# Side-chain swaps in a nanobody against a Roadblock/LAMTOR2 protein

The target was a Roadblock/LAMTOR2 domain-containing protein from Zoogloeaceae.

Target sequence: MSAQHALQQVLHTPNVLGYVLCGADGQVVARDGRETDALTGVLVHFTRVAGQFGQRFGLDSFHEAQIHGKPLTVLCLPWQGGALGVVLDSRARLAEVALTVRRAMDGE

Starting nanobody, numbered sequentially: EVQLVESGGGLVQAGGSLRLFCAASGFTFSRYHVAWLRQAPGKRREWVALILDDGLIVYADSVKDRFTISRDNAKNTVSLQMNSLKPEDTAIYFCARSDDDEPGLWGQGTQVTVSS

The predicted pose of the binder on its target:
């Protein structure tokens, strides 16, 4: 599966509004969908700060992170050295979305 | 003198609760990103919870819904409420700060031991 195919599956997951993919340095690589302006700022800020702690304190990358804002929630997952942020509707079931996104990231 | 001091650790039965505190002196927490980190014997140090300088809160998936980080700017402290503790939570817990311009700062840590 190509990365673009996986991102399209993420975008078409129920209650997913949009996504932003950023690299290890916090630069936006790709984005699509709705509500991605707010997500971009939050994801870039979180990714940079998590990088500071990882570098300075010898931490592994995060496995999954949830950022709860009103009215939207952002699910953050590591991807290809950077991070994928997914903006979720308030009705989303976070565990179900995270599983679906991880399956899409793995391909077959 | 700039320093961080962790407290509140101890021995607790599985399913129990503890509250950790991190007190800052020589600086104010309100302008820094602050994290709780932990390290178990023979394991790598790992991220537990993060509160960013703008108030955003992020948890590691292994502690989500069980742990709560909070910041009290008036008391210049950060705390970690730990509920539903599991033996896997046994570790030394460190409070750490970071910003763009300075090397990281952390305390000596506080031991949390969860018995089965």
């Amino acid at each position: 599966m190509s990365a673009q195919h996986a991102l399209q599956q993420v975008l078409h997951t129920p209650n997913v509004l949009g996504y932003v993919l950023c690299g290890a340095d916090g630069q936006v690589v790709a984005r699509d969908g709705r509500e991605t302006d707010a997500l971009t700022g939050v994801l870039v800020h979180f990714t940079r700060v998590a990088g500071q702690f990882g570098q300075r304190f010898g931490l592994d990358s995060f496995h999954e992170a949830q950022i709860h804002g009103k009215p939207l929630t952002v699910l953050c997952l590591p991807w290809q050295g950077g991070a994928l942020g997914v903006v979720l509707d308030s009705r989303a079931r976070l565990a179900e979305v995270a599983l679906t996104v991880r399956r899409a990231m793995d391909g077959e | 003198e700039v320093q961080l001091v962790e407290s509140g650790g101890g021995l607790v039965q599985a399913g129990g609760s503890l509250r950790l505190f991190c007190a800052a002196s020589g600086f104010t927490f309100s302008r820094y990103h602050v994290a709780w980190l932990r390290q178990a014997p023979g394991k790598r140090r790992e991220w537990v919870a993060l509160i960013l300088d703008d108030g955003l809160i992020v948890y590691a998936d292994s502690v989500k819904d069980r742990f709560t980080i909070s910041r009290d700017n008036a008391k210049n402290t950060v705390s970690l409420q730990m509920n539903s503790l599991k033996p896997e939570d046994t570790a030394i817990y460190f409070c750490a700060r970071s910003d763009d311009d300075e090397p990281g700062l952390w305390g000596q840590g506080t031991q949390v031991t969860v018995s089965s």

All structures were computed, and each effect came from comparing predicted interfaces rather than from measurement.

## Leucine 50 to arginine, glycine 104 to arginine

In the starting binder, the initial reference, Leu50 of CDR2 lay against the target's Phe46, Val49 and Phe53, while Gly104 of CDR3 grazed its Arg56 and Phe57. The predicted effect on binding was unfavorable. No reliable pose emerged, but either arginine could have clashed, one with a hydrophobic patch and the other with a like charge.

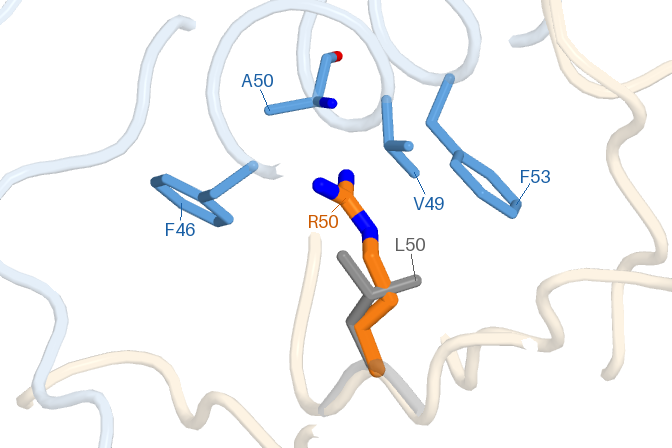
Leucine 50 to arginine, overlaid on the earlier pose near target Phe46, Val49 and Phe53, with the old side chain gray, the new one orange and target residues blue. Each close-up shows one of several predicted models, with close polar atoms joined by dashes; some don't hold up in repeat predictions, and the text doesn't count them.

## Leucine 52 to glutamate, leucine 56 to methionine

These CDR2 leucines touched the target's His45 and Val49, and its Val42 and Ile67, respectively. The variant was predicted to underperform the reference. Its placement was uncertain, though a carboxylate beside valine was a plausible cost.

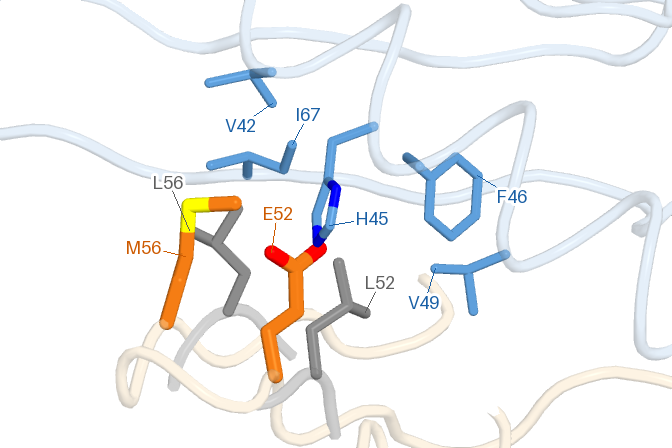
Leucine 52 to glutamate and leucine 56 to methionine, with target Val42, His45, Val49 and Ile67.

## Phenylalanine 29 to leucine, serine 98 to glutamate

Phe29 in CDR1 had no consistent contact. Ser98 in CDR3 hydrogen-bonded to the target's Gln52 and Arg56 and rested on its Phe53. The swaps produced roughly equivalent predicted binding, with no dependable pose to interpret, and were not kept.

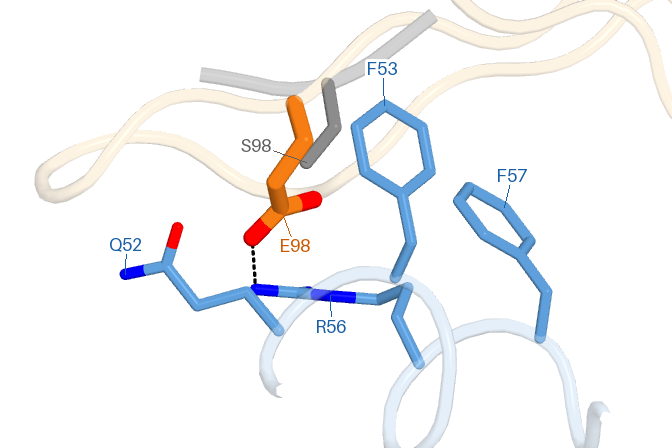
Serine 98 to glutamate, with target Gln52, Phe53 and Arg56.

## Valine 34 to tyrosine, serine 98 to isoleucine

Val34 in CDR1 only brushed the target's Phe53, and Ser98 held the hydrogen bonds just described. The pair was computed to be unfavorable for binding. The pose was unresolved, but isoleucine lacks serine's hydroxyl, and tyrosine may have crowded the nanobody's fold.

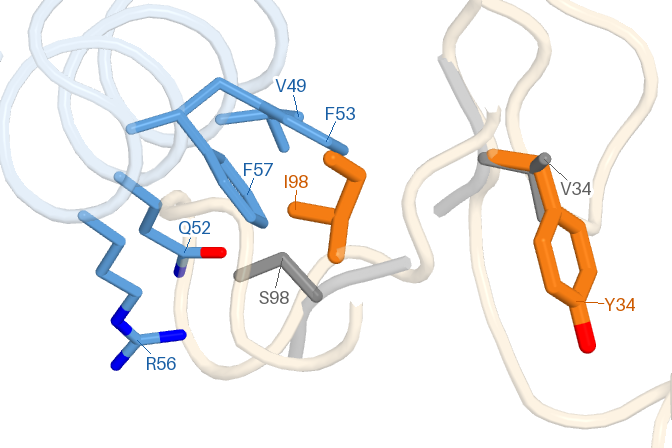
Valine 34 to tyrosine and serine 98 to isoleucine, overlaid on the earlier pose near target Gln52, Phe53 and Arg56.

## Alanine 96 to tyrosine, glutamate 102 to glutamine

In CDR3, Ala96 touched the target's Phe57, and the backbone of Glu102 hydrogen-bonded to its Arg56. With these swaps, the binder likely ranked below the reference in predicted binding. No trustworthy pose showed which was responsible.

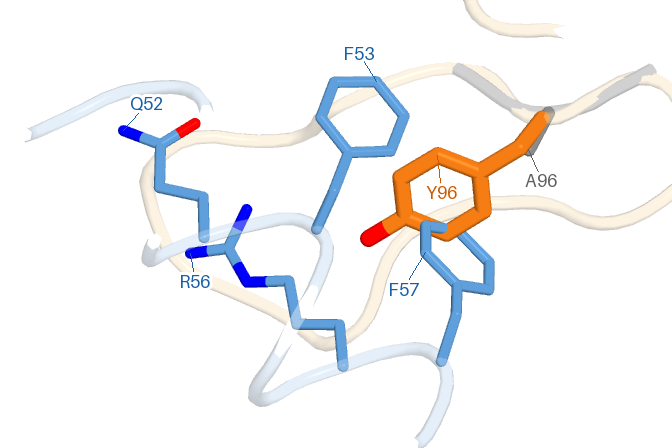
Alanine 96 to tyrosine, overlaid on the earlier pose near target Phe53, Arg56 and Phe57.

## Alanine 96 to tyrosine

Here only the binder's Ala96, beside the target's Phe57, changed. The modelled effect on binding was unfavorable, again without a settled pose. The ring alone was therefore a liability in this background, perhaps for lack of room.

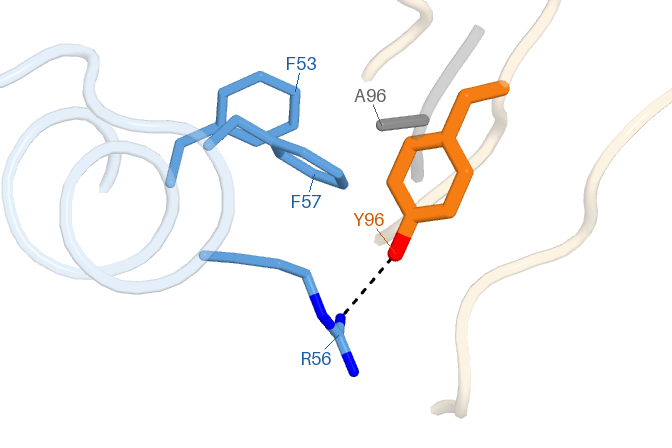
Alanine 96 to tyrosine, with target Phe53, Arg56 and Phe57.

## Tyrosine 59 to serine, glutamate 102 to aspartate

Tyr59 in CDR2 skimmed the target's Glu64 and Ala65, while Glu102 made its backbone bond to target Arg56. This variant was predicted to outbind the reference and replaced it. Ser59 also brushed the target's Gln66, and Asp102 kept the backbone bond. Such small differences neither explained the gain nor assigned it to one swap.

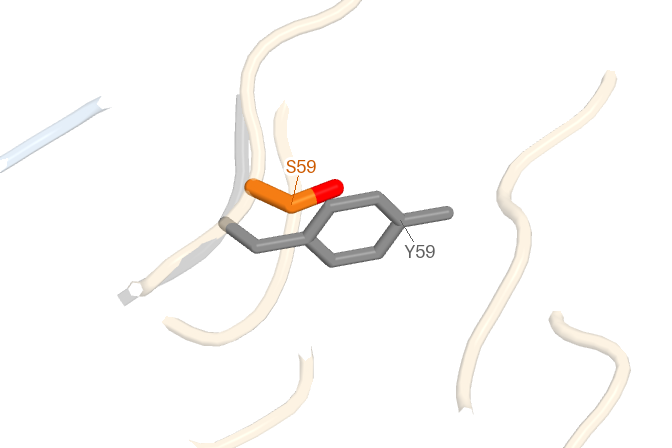
Tyrosine 59 to serine, with no target residue near enough to be drawn.

## Histidine 33 to isoleucine

His33 in CDR1 lay against Val49 and Phe53 on a target helix. The swap produced much looser predicted binding and no reliable pose. Hydrophobicity was evidently not enough, and the flat, polar ring may have fitted where a branched chain could not.

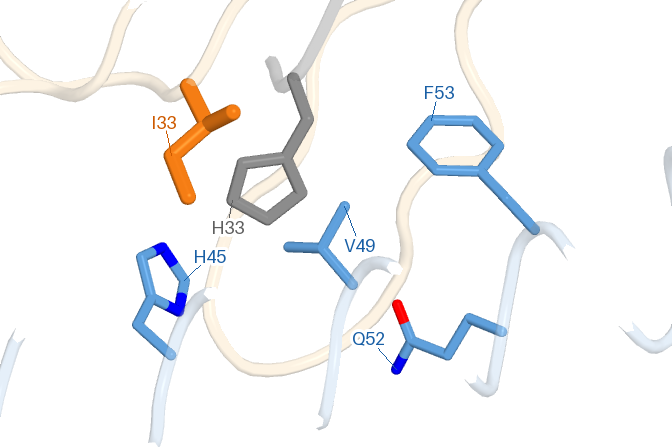
Histidine 33 to isoleucine, with target His45, Val49, Gln52 and Phe53.

## Leucine 56 to valine, aspartate 100 to glutamine

The binder's Leu56 touched the target's Ile67. Asp100 in CDR3 formed a salt bridge with the target's Arg48 and hydrogen-bonded to its Gln52 and, through the backbone, its Arg56. The pair was predicted to be unfavorable for binding. Placement was uncertain, and either valine's shorter reach or the lost charge could have mattered.

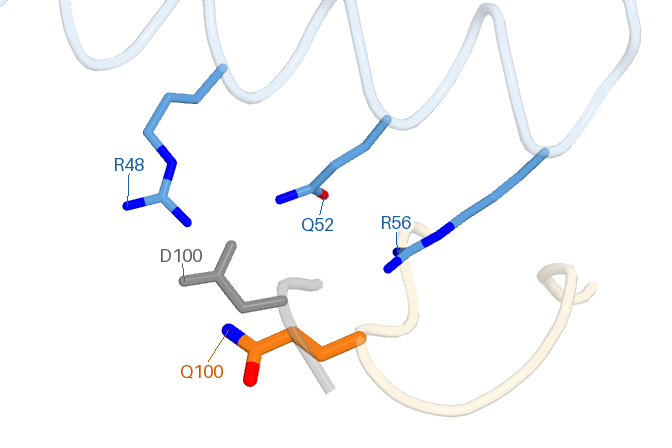
Aspartate 100 to glutamine, overlaid on the earlier pose near target Arg48, Gln52 and Arg56.

## Isoleucine 57 to leucine

Ile57 in CDR2 made only glancing contact with the target's Gln66, Ile67 and His68. With leucine, the binder likely ranked above the reference in predicted binding, and the swap was kept. Leu57 lay against the target's His68 and bonded to it backbone to backbone. The binder's Ser59 paired similarly with target Gln66, and its Trp47 reached target Phe46. Moving the branch away from the main chain may have let CDR2 settle along the target's strand.

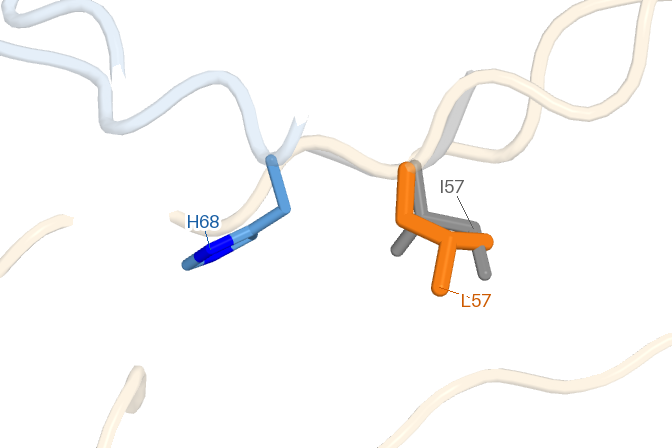
Isoleucine 57 to leucine, with target His68.

## Alanine 96 to tyrosine, with Leu57, Ser59 and Asp102

The binder's Ala96 still touched the target's Phe57. This time the computed effect on binding was favorable, and the variant became the reference. Tyr96 met the target's Phe53 and Phe57 and hydrogen-bonded to its Arg56.

The pose shifted. The binder's Leu52 and Leu56 gained target Phe46, and its Asp54 gained target His45. Its Leu37 lost target Leu59, and its Arg44 lost a salt bridge to target Asp60. The intervening swaps may have permitted a pose with room for the ring.

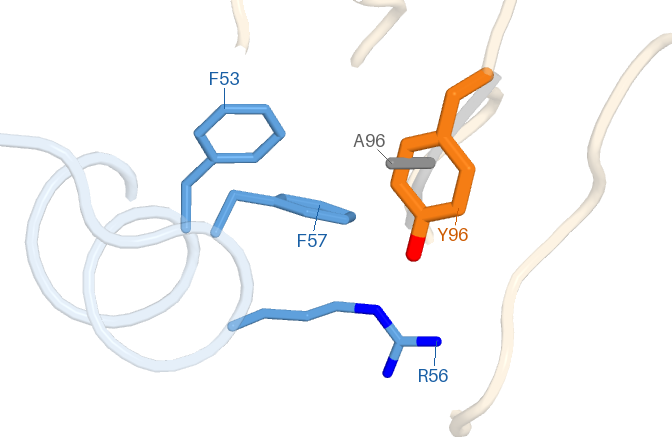
Alanine 96 to tyrosine, with target Phe53, Arg56 and Phe57.

## Alanine 35 to tryptophan, leucine 57 to glutamine

Ala35 in CDR1 sat against the target's Phe53, and the backbone of the binder's Leu57 now paired with target Gln66. The variant was predicted to fall far short of the reference. It had no dependable pose. Tryptophan probably overfilled an alanine-sized space, although the glutamine could have contributed.

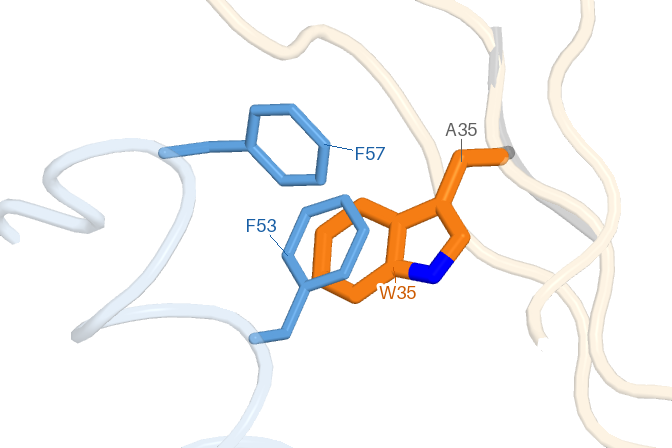
Alanine 35 to tryptophan, overlaid on the earlier pose near target Phe53 and Phe57.

## Serine 98 to glutamate

In the shifted pose, the binder's Ser98 had no lasting contact. The swap produced looser predicted binding. Glu98 formed a salt bridge with the target's Arg56, and the binder's Asp61 bonded to the backbone of target His63. However, its Ser59 lost backbone bonds to target His63 and Glu64, and its Asp54 left target His45. These losses apparently outweighed the ion pair.

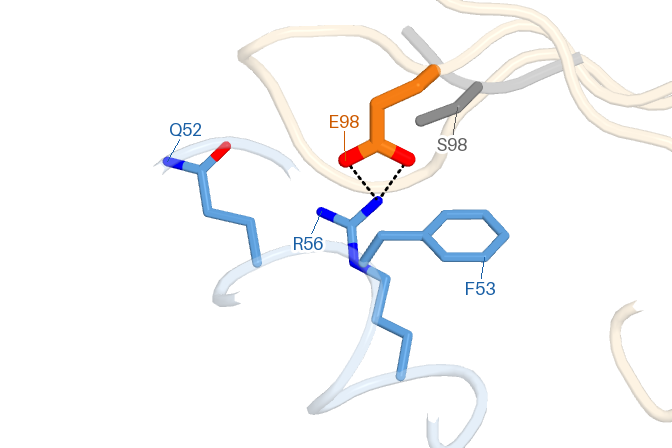
Serine 98 to glutamate, with target Gln52, Phe53 and Arg56.

## Alanine 35 to methionine

The binder's Ala35 contacted the target's Phe53. Methionine was modelled as unfavorable for binding. It reached both target Phe53 and Phe57, and the binder's Leu50 gained target Leu59, but Tyr96 lost its hold on Phe53. The longer chain seemed to compete with the tyrosine for space.

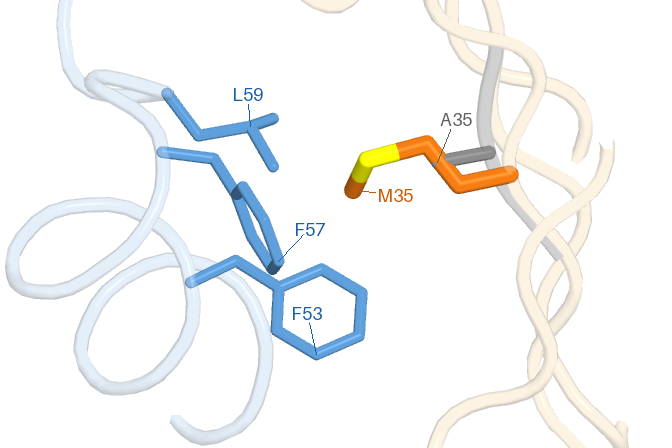
Alanine 35 to methionine, with target Phe53, Phe57 and Leu59.

## Phenylalanine 29 to leucine, serine 98 to glutamate, with Tyr96

Neither Phe29 nor Ser98 of the binder consistently touched the target. With both swaps, the binder likely ranked above the reference in predicted binding, and both were carried forward. Glu98 formed the salt bridge with target Arg56 and also lay against target Phe53. Leu29 still made no regular contact, yet glutamate alone had been unfavorable in this background. Leucine may have acted indirectly through loop packing.

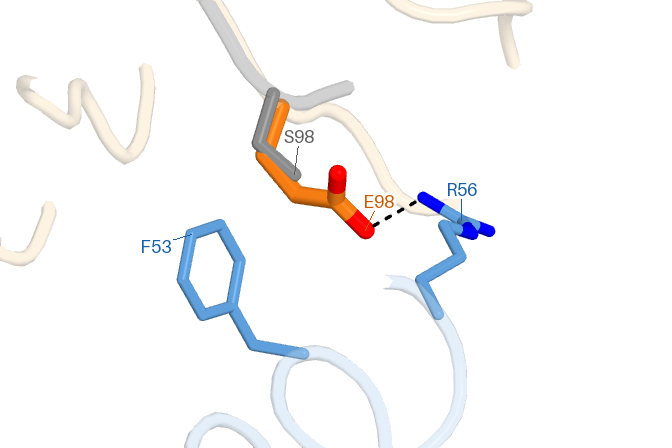
Serine 98 to glutamate, with target Phe53 and Arg56.

## Glycine 55 to aspartate, leucine 56 to glycine

In CDR2, Gly55 grazed the target's Gln66 and Ile67, while Leu56 nestled among its Phe46, Ala65, Gln66 and Ile67. The predicted effect on binding was strongly unfavorable, and no reliable pose remained. Removing leucine presumably emptied a hydrophobic site, and replacing glycine may have strained the turn.

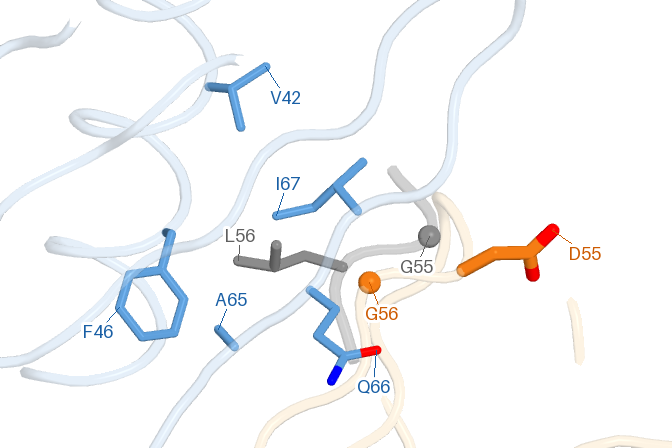
Glycine 55 to aspartate and leucine 56 to glycine, with target Phe46, Ala65, Gln66 and Ile67.

## Serine 59 to histidine

The backbone of the binder's Ser59 paired with the target's His63 and Glu64. The variant was predicted to underperform the reference by a wide margin. His59 merely brushed Glu64, though the binder's His33 gained target His45. A bulky ring probably held the backbones apart, as the original tyrosine may also have done.

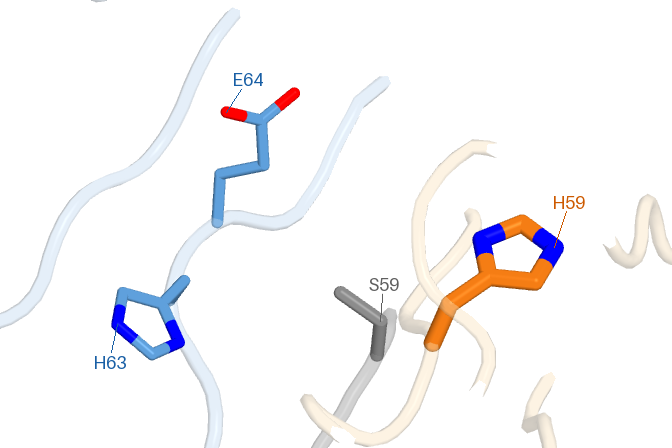
Serine 59 to histidine, with target His63 and Glu64.

## What the target wanted

The best design carried Leu29, Leu57, Ser59, Tyr96, Glu98 and Asp102. It had a confidently modelled interface and far better predicted binding than the start.

Final nanobody: EVQLVESGGGLVQAGGSLRLFCAASGFTLSRYHVAWLRQAPGKRREWVALILDDGLLVSADSVKDRFTISRDNAKNTVSLQMNSLKPEDTAIYFCYREDDDDPGLWGQGTQVTVSS

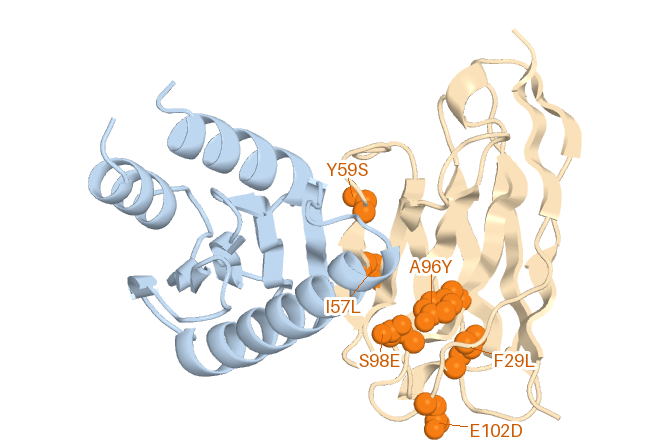
The final complex, with the target pale blue, the binder pale orange and the side chains that differ from the start as orange spheres.

The predictions favored nonpolar cover for the target's helical face. The binder's Tyr96, Ala35 and framework Leu37, Trp47 and Trp106 covered target Phe53 and Phe57, while its Leu52, Leu56 and Val58 surrounded target Phe46 and its His33 met target Val49.

Along the target's strand from His63 to Gln66, they favored backbone pairing, with leucine at binder position 57 and a small serine at 59. Glutamate at binder position 98 suited target Arg56, but helped only alongside Leu29, and Tyr96 likewise helped only after other swaps.

They disfavored enlarging the binder's Ala35 or Ser59 and replacing its His33 with isoleucine. On the weaker evidence of paired swaps, they also disfavored charges at binder positions 50 and 52 and a shorter side chain at 56.